# Reading an Antibody Interface on a Lipoyl-Binding Domain

The target is a lipoyl-binding domain-containing protein from Rikenellaceae, and the binder is an antibody Fv.

Target: MAEKQYDILETMHGCFQTTFSKKHLARKPWEPENPNHIKSNIPGTIVEVCVKEGQQVKAGDILIVFKAMKMNNNIRAAKDGKVLKIDVKEGDNVPNHTVMIEME

Starting binder, heavy chain (HC) and light chain (LC): VH: QVQLVQSGAEVKKPGASVKVSCKASGYTFSNYLIHWVRQAPGQGLEWMGTILPILGSTNYAQKFQGRVSMTRDTSTSTVYMELSSLRYEDTAVYYCARRDAYYTSNVLWDESIKLSYWGQGTLVTVSS VL: QSVLTQPASVSGSPGQSITISCTGTSSDVGRFDYVSWYQQHPGKAPKLMIYEVSKRASGVSSRFSGSKSGNTASLTISGLQAEDEADYYCFSDGSSSGFVFGGGTKLTVL

Residues are numbered sequentially along each chain, not by an antibody scheme. Every structure and binding effect below is computed; none is an experimental finding.

## The site

The binder sits across the target strand running from Met71 to Arg76, the loops around Gly60 and Ala78, and the stretch from Asn34 to Asn41. CDR-H3 does much of the work. HC Leu108 and Asp110 make backbone-to-backbone hydrogen bonds with target Arg76 and Asn74, while HC Val107 and Trp109 cover greasy residues such as Ile38, Phe66 and Ile75. Charge pairs frame this core: HC Asp110 and LC Asp93 with target Arg76, and LC Arg31 with target Glu48. The starting design is the first baseline.

## The CDR-H2 edge and LC position 99

The first candidate carries two HC mutations, Y32K + S57N. In the baseline, Tyr32 in CDR-H1 has no steady target contact. Ser57 in CDR-H2 hydrogen-bonds through its side chain to the backbone of target Ala78 and lies against Lys79. The model annotates the pair as strongly affinity-lowering, so the baseline stays. Neither new residue can be placed reliably. Lys32 adds positive charge and Asn57 adds bulk, but the pair cannot show which matters.

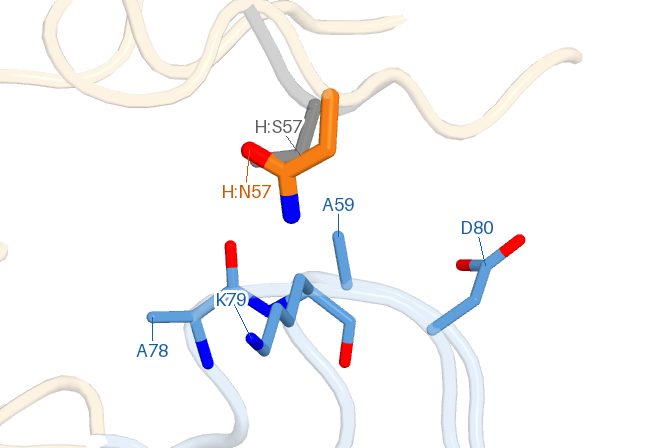
HC S57N, laid onto the earlier design's pose, with target Ala59, Ala78, Lys79 and Asp80; old side chain gray, new one orange, target residues blue. Throughout, dashed lines are the polar contacts of just the one model drawn; the text counts only contacts that most of the models share.

The next candidate is LC F99Y. Phe99, in CDR-L3, rests on target Arg76. Provided F99Y is present, the binder's predicted hold on the target stays about the same, and the baseline is kept. Tyr99 hydrogen-bonds to Arg76 and to the backbone of Gly60, and LC Ser97 now meets Lys58, but HC Leu108 loses its contact with Ala78. Gains and losses may roughly cancel.

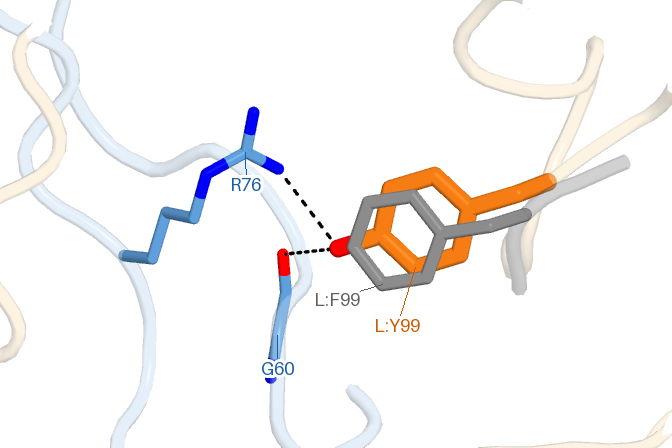
LC F99Y with target Gly60 and Arg76.

Now HC Ser57 changes alone, to a large aromatic: S57Y. The serine's hydrogen bond to Ala78 and its contact with Lys79 are both at stake. Adding S57Y to the binder should, by prediction, make binding much weaker, and the baseline does not move. The modelled Tyr57 has no trustworthy position. Its size is a plausible problem where a small side chain fits.

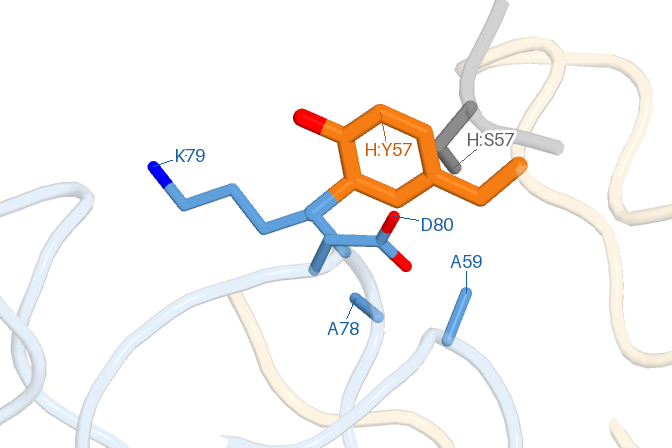
HC S57Y with target Ala59, Ala78, Lys79 and Asp80.

## The CDR-H3 strand at position 108

This candidate joins HC L108I + LC S95K. Leu108 packs on target Arg76 and Ala78 while its backbone pairs with Arg76; LC Ser95, in CDR-L3, has no steady contact. The predicted verdict on the pair is improved binding, and it becomes the new baseline. Yet Ile108 repeats the leucine's contacts and Lys95 still touches nothing steadily. The contacts do not explain the gain, nor can it be assigned to either mutation.

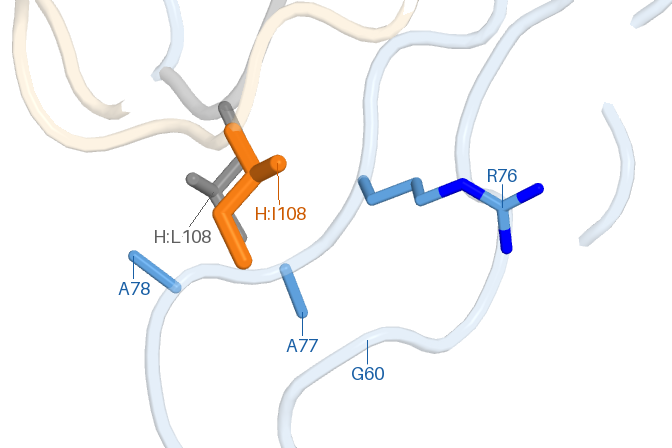
HC L108I with target Gly60, Arg76, Ala77 and Ala78.

Position 108 changes again in S105Q + I108Y, both in HC. Ser105 hydrogen-bonds to target Asn41, and Ile108 covers Arg76 and Ala78. Predicted binding verdict with both in the binder: much worsened. The baseline stands, even though Gln105 keeps the Asn41 bond and Tyr108 reaches Gly60 and Ala77 as well as the old partners. HC Asn106 also shifts its bonding from the backbones of Asn34 and His37 to that of Pro35. The bulk of Tyr108 may disturb the neighboring loop, though Gln105 could contribute.

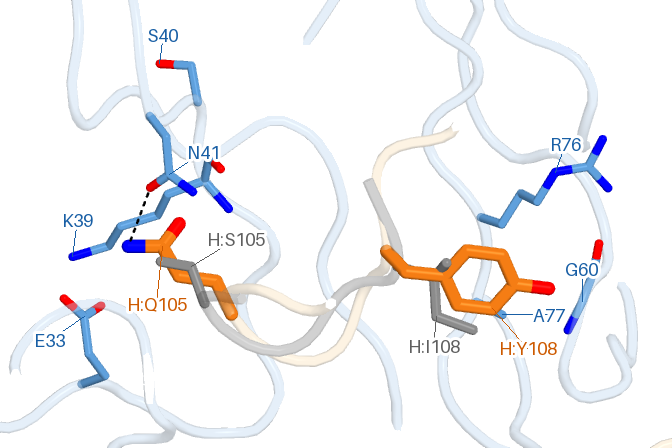
HC S105Q + I108Y with target residues including Asn41, Gly60, Arg76 and Ala77.

## The Asn106 anchor and the light-chain loops

Here HC N106A is examined. Through its side chain, Asn106 hydrogen-bonds to the backbones of target Asn34 and His37, and it also packs on Pro35. In the model, binding to the target is greatly diminished by the mutation, so the baseline is unchanged. Ala106 keeps only faint contact with Pro35 and Ala78, and LC Phe32 loses its hold on Val65. Alanine cannot make the side-chain hydrogen bonds, which is the likely cost.

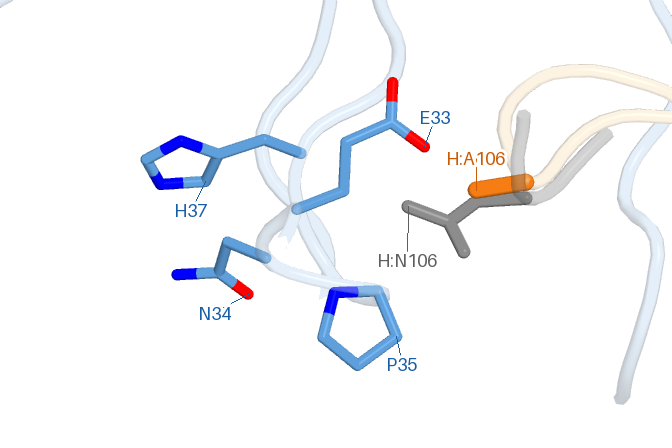
HC N106A with target Glu33, Asn34, Pro35 and His37.

Two CDR-L3 mutations come next, LC D93L + S97G. Asp93 forms a salt bridge with target Arg76; Ser97 only grazes Lys58 and Asp61. The pair is annotated, by prediction, as strongly affinity-lowering, and the baseline remains. The model cannot settle either new residue. Leucine has no charge to offer Arg76, a likely contributor, but S97G was not tested apart.

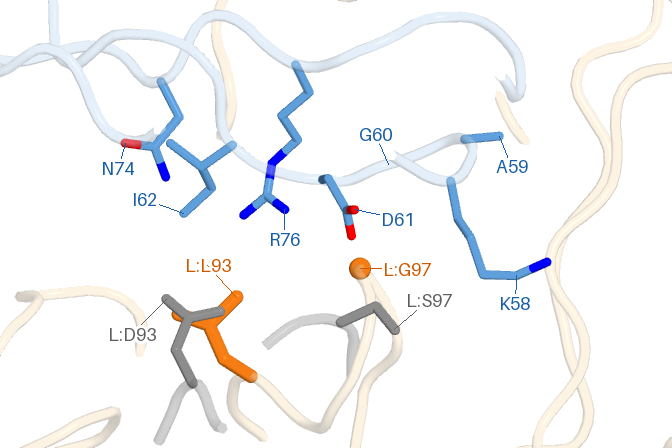
LC D93L + S97G with target residues including Lys58, Asp61 and Arg76.

The following candidate is HC Y103H + LC F32D. Tyr103 packs on target Ala78, and LC Phe32, in CDR-L1, covers Ile62 and Val65. Provided both mutations are present, the binder's hold on the target is predicted to loosen badly. The baseline holds its place, and no dependable pose emerges for either residue. Putting a charged aspartate against two greasy residues is a likely fault, with the share due to Y103H unknown.

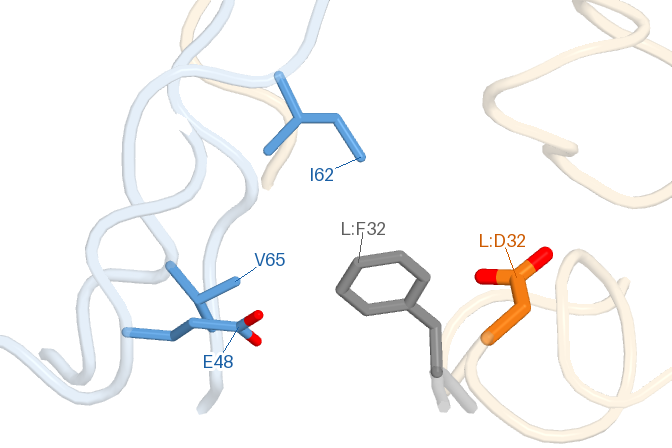
LC F32D with target Glu48, Ile62 and Val65.

## The base of CDR-H3 and CDR-H1

Next is R99S + T104Q, both in HC CDR-H3. Arg99 lies close to target Arg76, like charge beside like, and Thr104 lightly brushes Asn41. Adding the pair to the binder should make binding tighter, the model predicts, and this candidate becomes the baseline. Ser99 has no steady contact, Gln104 still only brushes Asn41, and HC Asn106 gives up its bond to His37. Relief of the charge repulsion may explain the gain, though T104Q cannot be excluded.

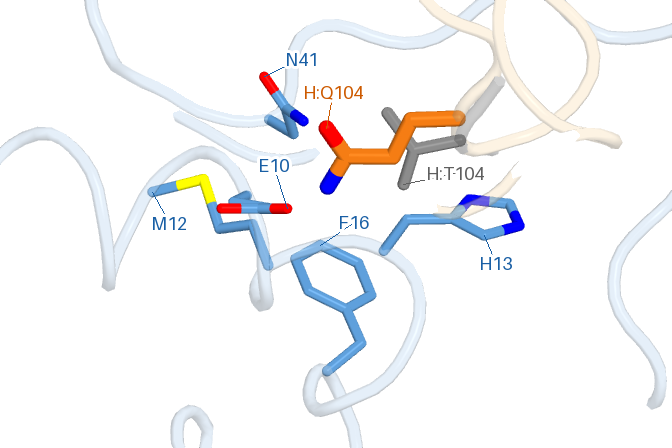
HC T104Q with target residues including Glu10, His13, Phe16 and Asn41.

HC Y32I then tests CDR-H1 alone, where Tyr32 still has no steady contact. The predicted verdict on Y32I is essentially unchanged binding, and the baseline is retained. Ile32 makes no steady contact either, which fits a position with little influence in this pose.

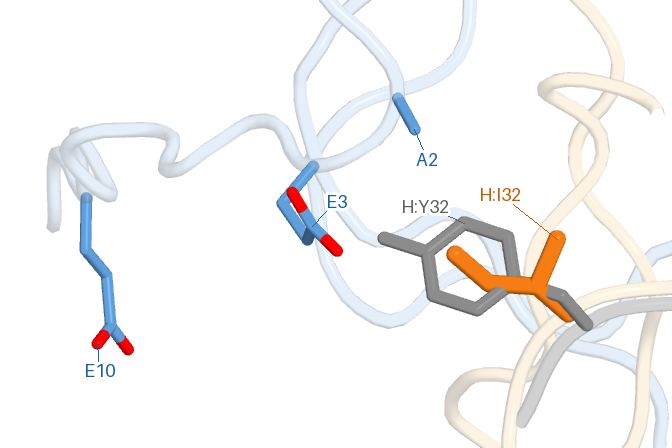
HC Y32I with target Ala2, Glu3 and Glu10.

## Back to the strand, with CDR-L2

The HC pair I108L + E111T returns position 108 to leucine. Ile108 packs on target Arg76 and Ala78, and Glu111 skims Asn72 and Asn73. Predicted binding verdict, both in the binder: worsened. The baseline is not replaced. Leu108 keeps the same contacts and Thr111 settles on Asn73, but HC Asp110 no longer packs on Arg76. These contacts do not separate the two effects.

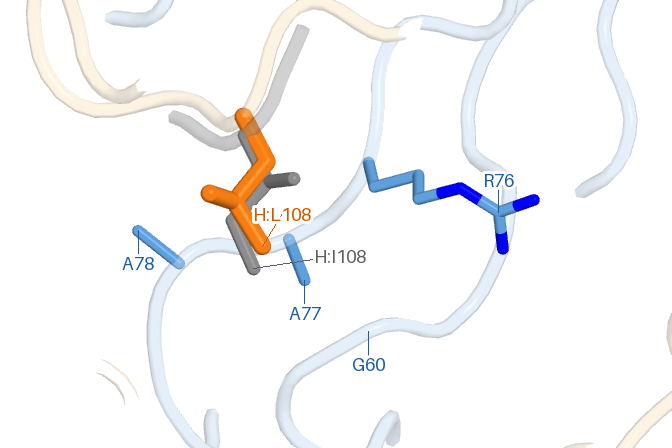
HC I108L with target Gly60, Arg76, Ala77 and Ala78.

Here LC E52H is examined. Glu52, in CDR-L2, just reaches target Asn72. Binding to the target is predicted to be more or less unaffected by the change, and the baseline carries on. His52 packs on Met71, HC Glu111 joins it there, and HC Asn106 regains its bond to His37. Extra contacts evidently need not bring a better prediction.

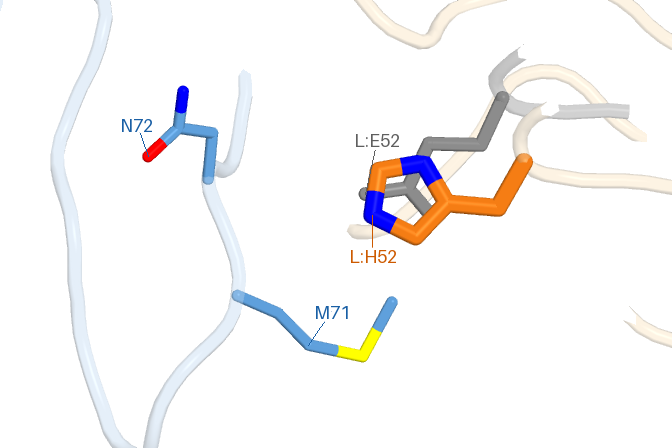
LC E52H with target Met71 and Asn72.

The next candidate combines Y32Q + N106I in HC. Tyr32 has no steady contact; Asn106 now hydrogen-bonds to the backbones of target Asn34 and Pro35 and packs on Pro35. The model annotates the pair as affinity-lowering, and the baseline stays. Gln32 remains without steady contact, while Ile106 spreads over Pro35, Asn36, His37 and Ile38. Greasy contact probably does not repay the lost hydrogen bonds, though Y32Q is present too.

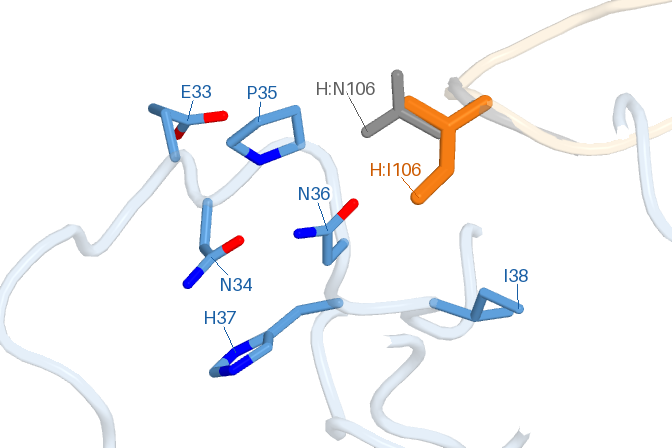
HC N106I with target residues including Asn34, Pro35, His37 and Ile38.

In HC S57V + I108M, Ser57 again risks its bond to target Ala78, and Ile108 its packing on Arg76 and Ala78. Provided both are present, the binder's hold on the target is predicted to loosen greatly, leaving the baseline in force. Val57 touches Lys79 but loses the hydrogen bond. Met108 keeps isoleucine's contacts, yet HC Leu52 and Leu55 come away from Ala78. Valine's inability to make that side-chain bond is one likely cause, not an isolated one.

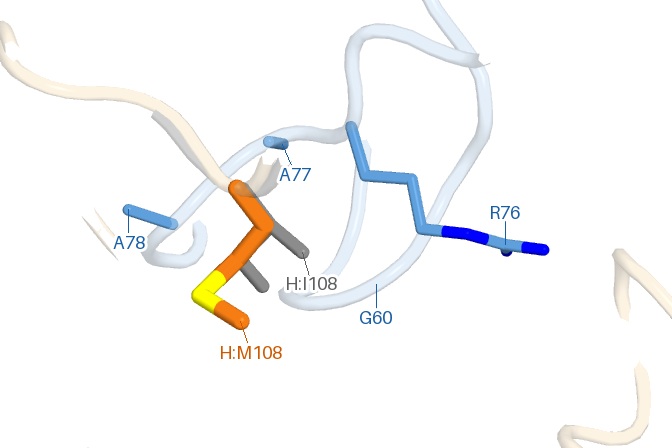
HC I108M with target Gly60, Arg76, Ala77 and Ala78.

## LC position 99 again, and the far end of CDR-H3

HC S112N + LC F99W pairs a residue without steady contact, Ser112, with Phe99 on target Arg76. Adding the two should make binding no different, or nearly so, by prediction; the baseline is kept. Asn112 stays idle, while Trp99 packs on Gly60 and Arg76. A flat aromatic surface seems to be enough here.

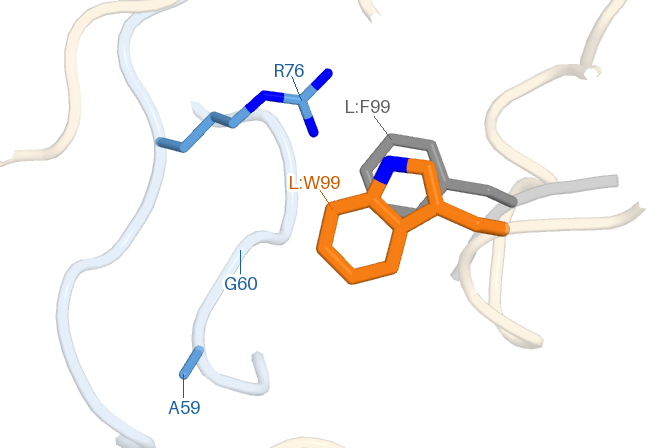
LC F99W with target Ala59, Gly60 and Arg76.

HC I108S + LC R31K follows. Ile108 packs on target Arg76 and Ala78, and LC Arg31 forms a salt bridge with Glu48. The predicted verdict on the pair is greatly reduced binding, so the baseline remains. Neither replacement is placed with any certainty. Small, polar serine offers little greasy surface, a probable loss, but the part played by R31K is unresolved.

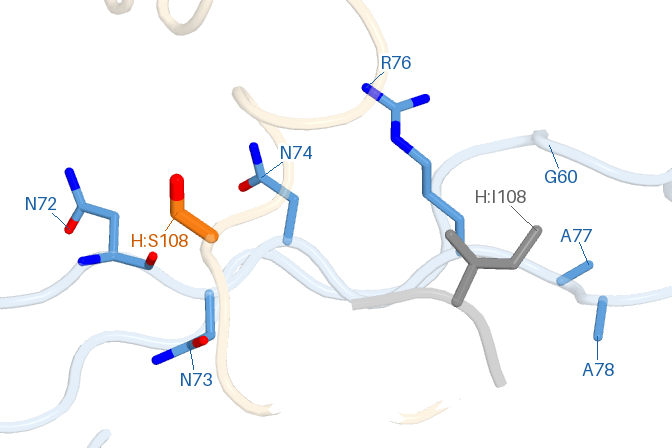
HC I108S, laid onto the earlier design's pose, with target residues including Asn74, Arg76 and Ala78.

The next candidate is HC D100N, near the start of CDR-H3, where Asp100 has no steady contact. Predicted binding verdict, D100N in the binder: improved. It becomes the baseline. Asn100 packs on target Tyr6, and losing the negative charge may make that contact easier.

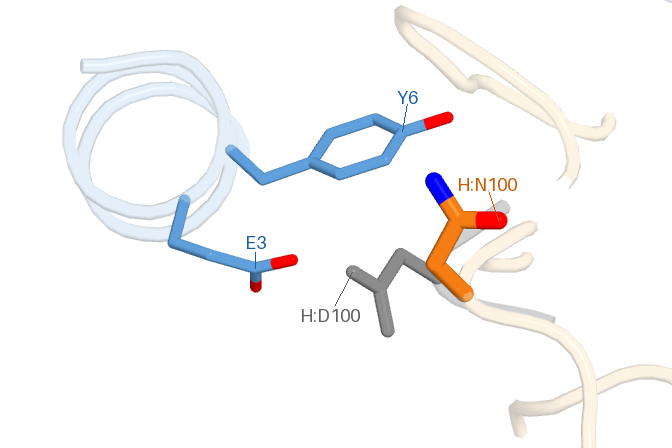
HC D100N with target Glu3 and Tyr6.

That candidate is the overall best, predicted to be far better than the start. It carries HC R99S, D100N, T104Q and L108I, with LC S95K.

Final binder: VH: QVQLVQSGAEVKKPGASVKVSCKASGYTFSNYLIHWVRQAPGQGLEWMGTILPILGSTNYAQKFQGRVSMTRDTSTSTVYMELSSLRYEDTAVYYCARSNAYYQSNVIWDESIKLSYWGQGTLVTVSS VL: QSVLTQPASVSGSPGQSITISCTGTSSDVGRFDYVSWYQQHPGKAPKLMIYEVSKRASGVSSRFSGSKSGNTASLTISGLQAEDEADYYCFSDGKSSGFVFGGGTKLTVL

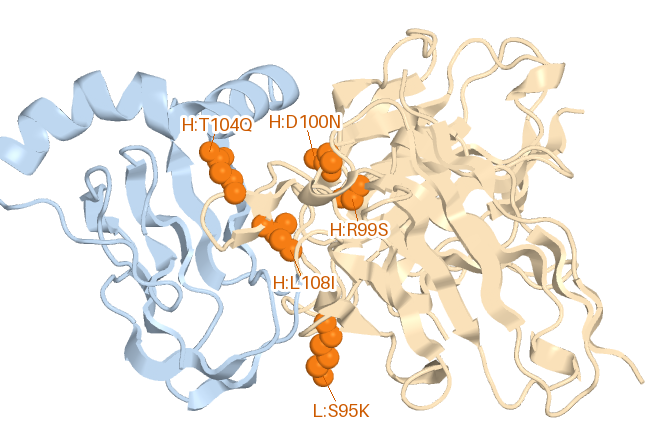
The whole final complex, target pale blue and binder pale orange, with the side chains that differ from the start as orange spheres.

## What this target wants from a binder

The predictions favor a small hydroxyl side chain at HC 57, bonded to the backbone of target Ala78: tyrosine alone fares far worse, as do asparagine and valine in pairs. They favor asparagine at HC 106, since alanine alone is much worse and isoleucine, in a pair, is worse.

At HC 108, isoleucine sits in every improved design. Leucine is workable but appears weaker, while tyrosine, methionine and serine all accompany large losses; each comparison includes a second mutation. LC 99 accepts phenylalanine or tyrosine, and apparently tryptophan.

Around target Arg76, the favored pattern is acidic partners at LC 93 and HC 110 and no arginine at HC 99, although position 110 was never varied and the other two only in pairs. LC Phe32 over Ile62 and Val65, and LC Arg31 facing Glu48, look worth keeping with the same caution. At HC 100, neutral asparagine is preferred to aspartate, on the evidence of a single mutation.

HC 32 tolerates isoleucine and LC 52 tolerates histidine. Above all, the predictions advise against bulk at HC 57, against giving up the polar anchor at HC 106, and against judging a design by its number of contacts.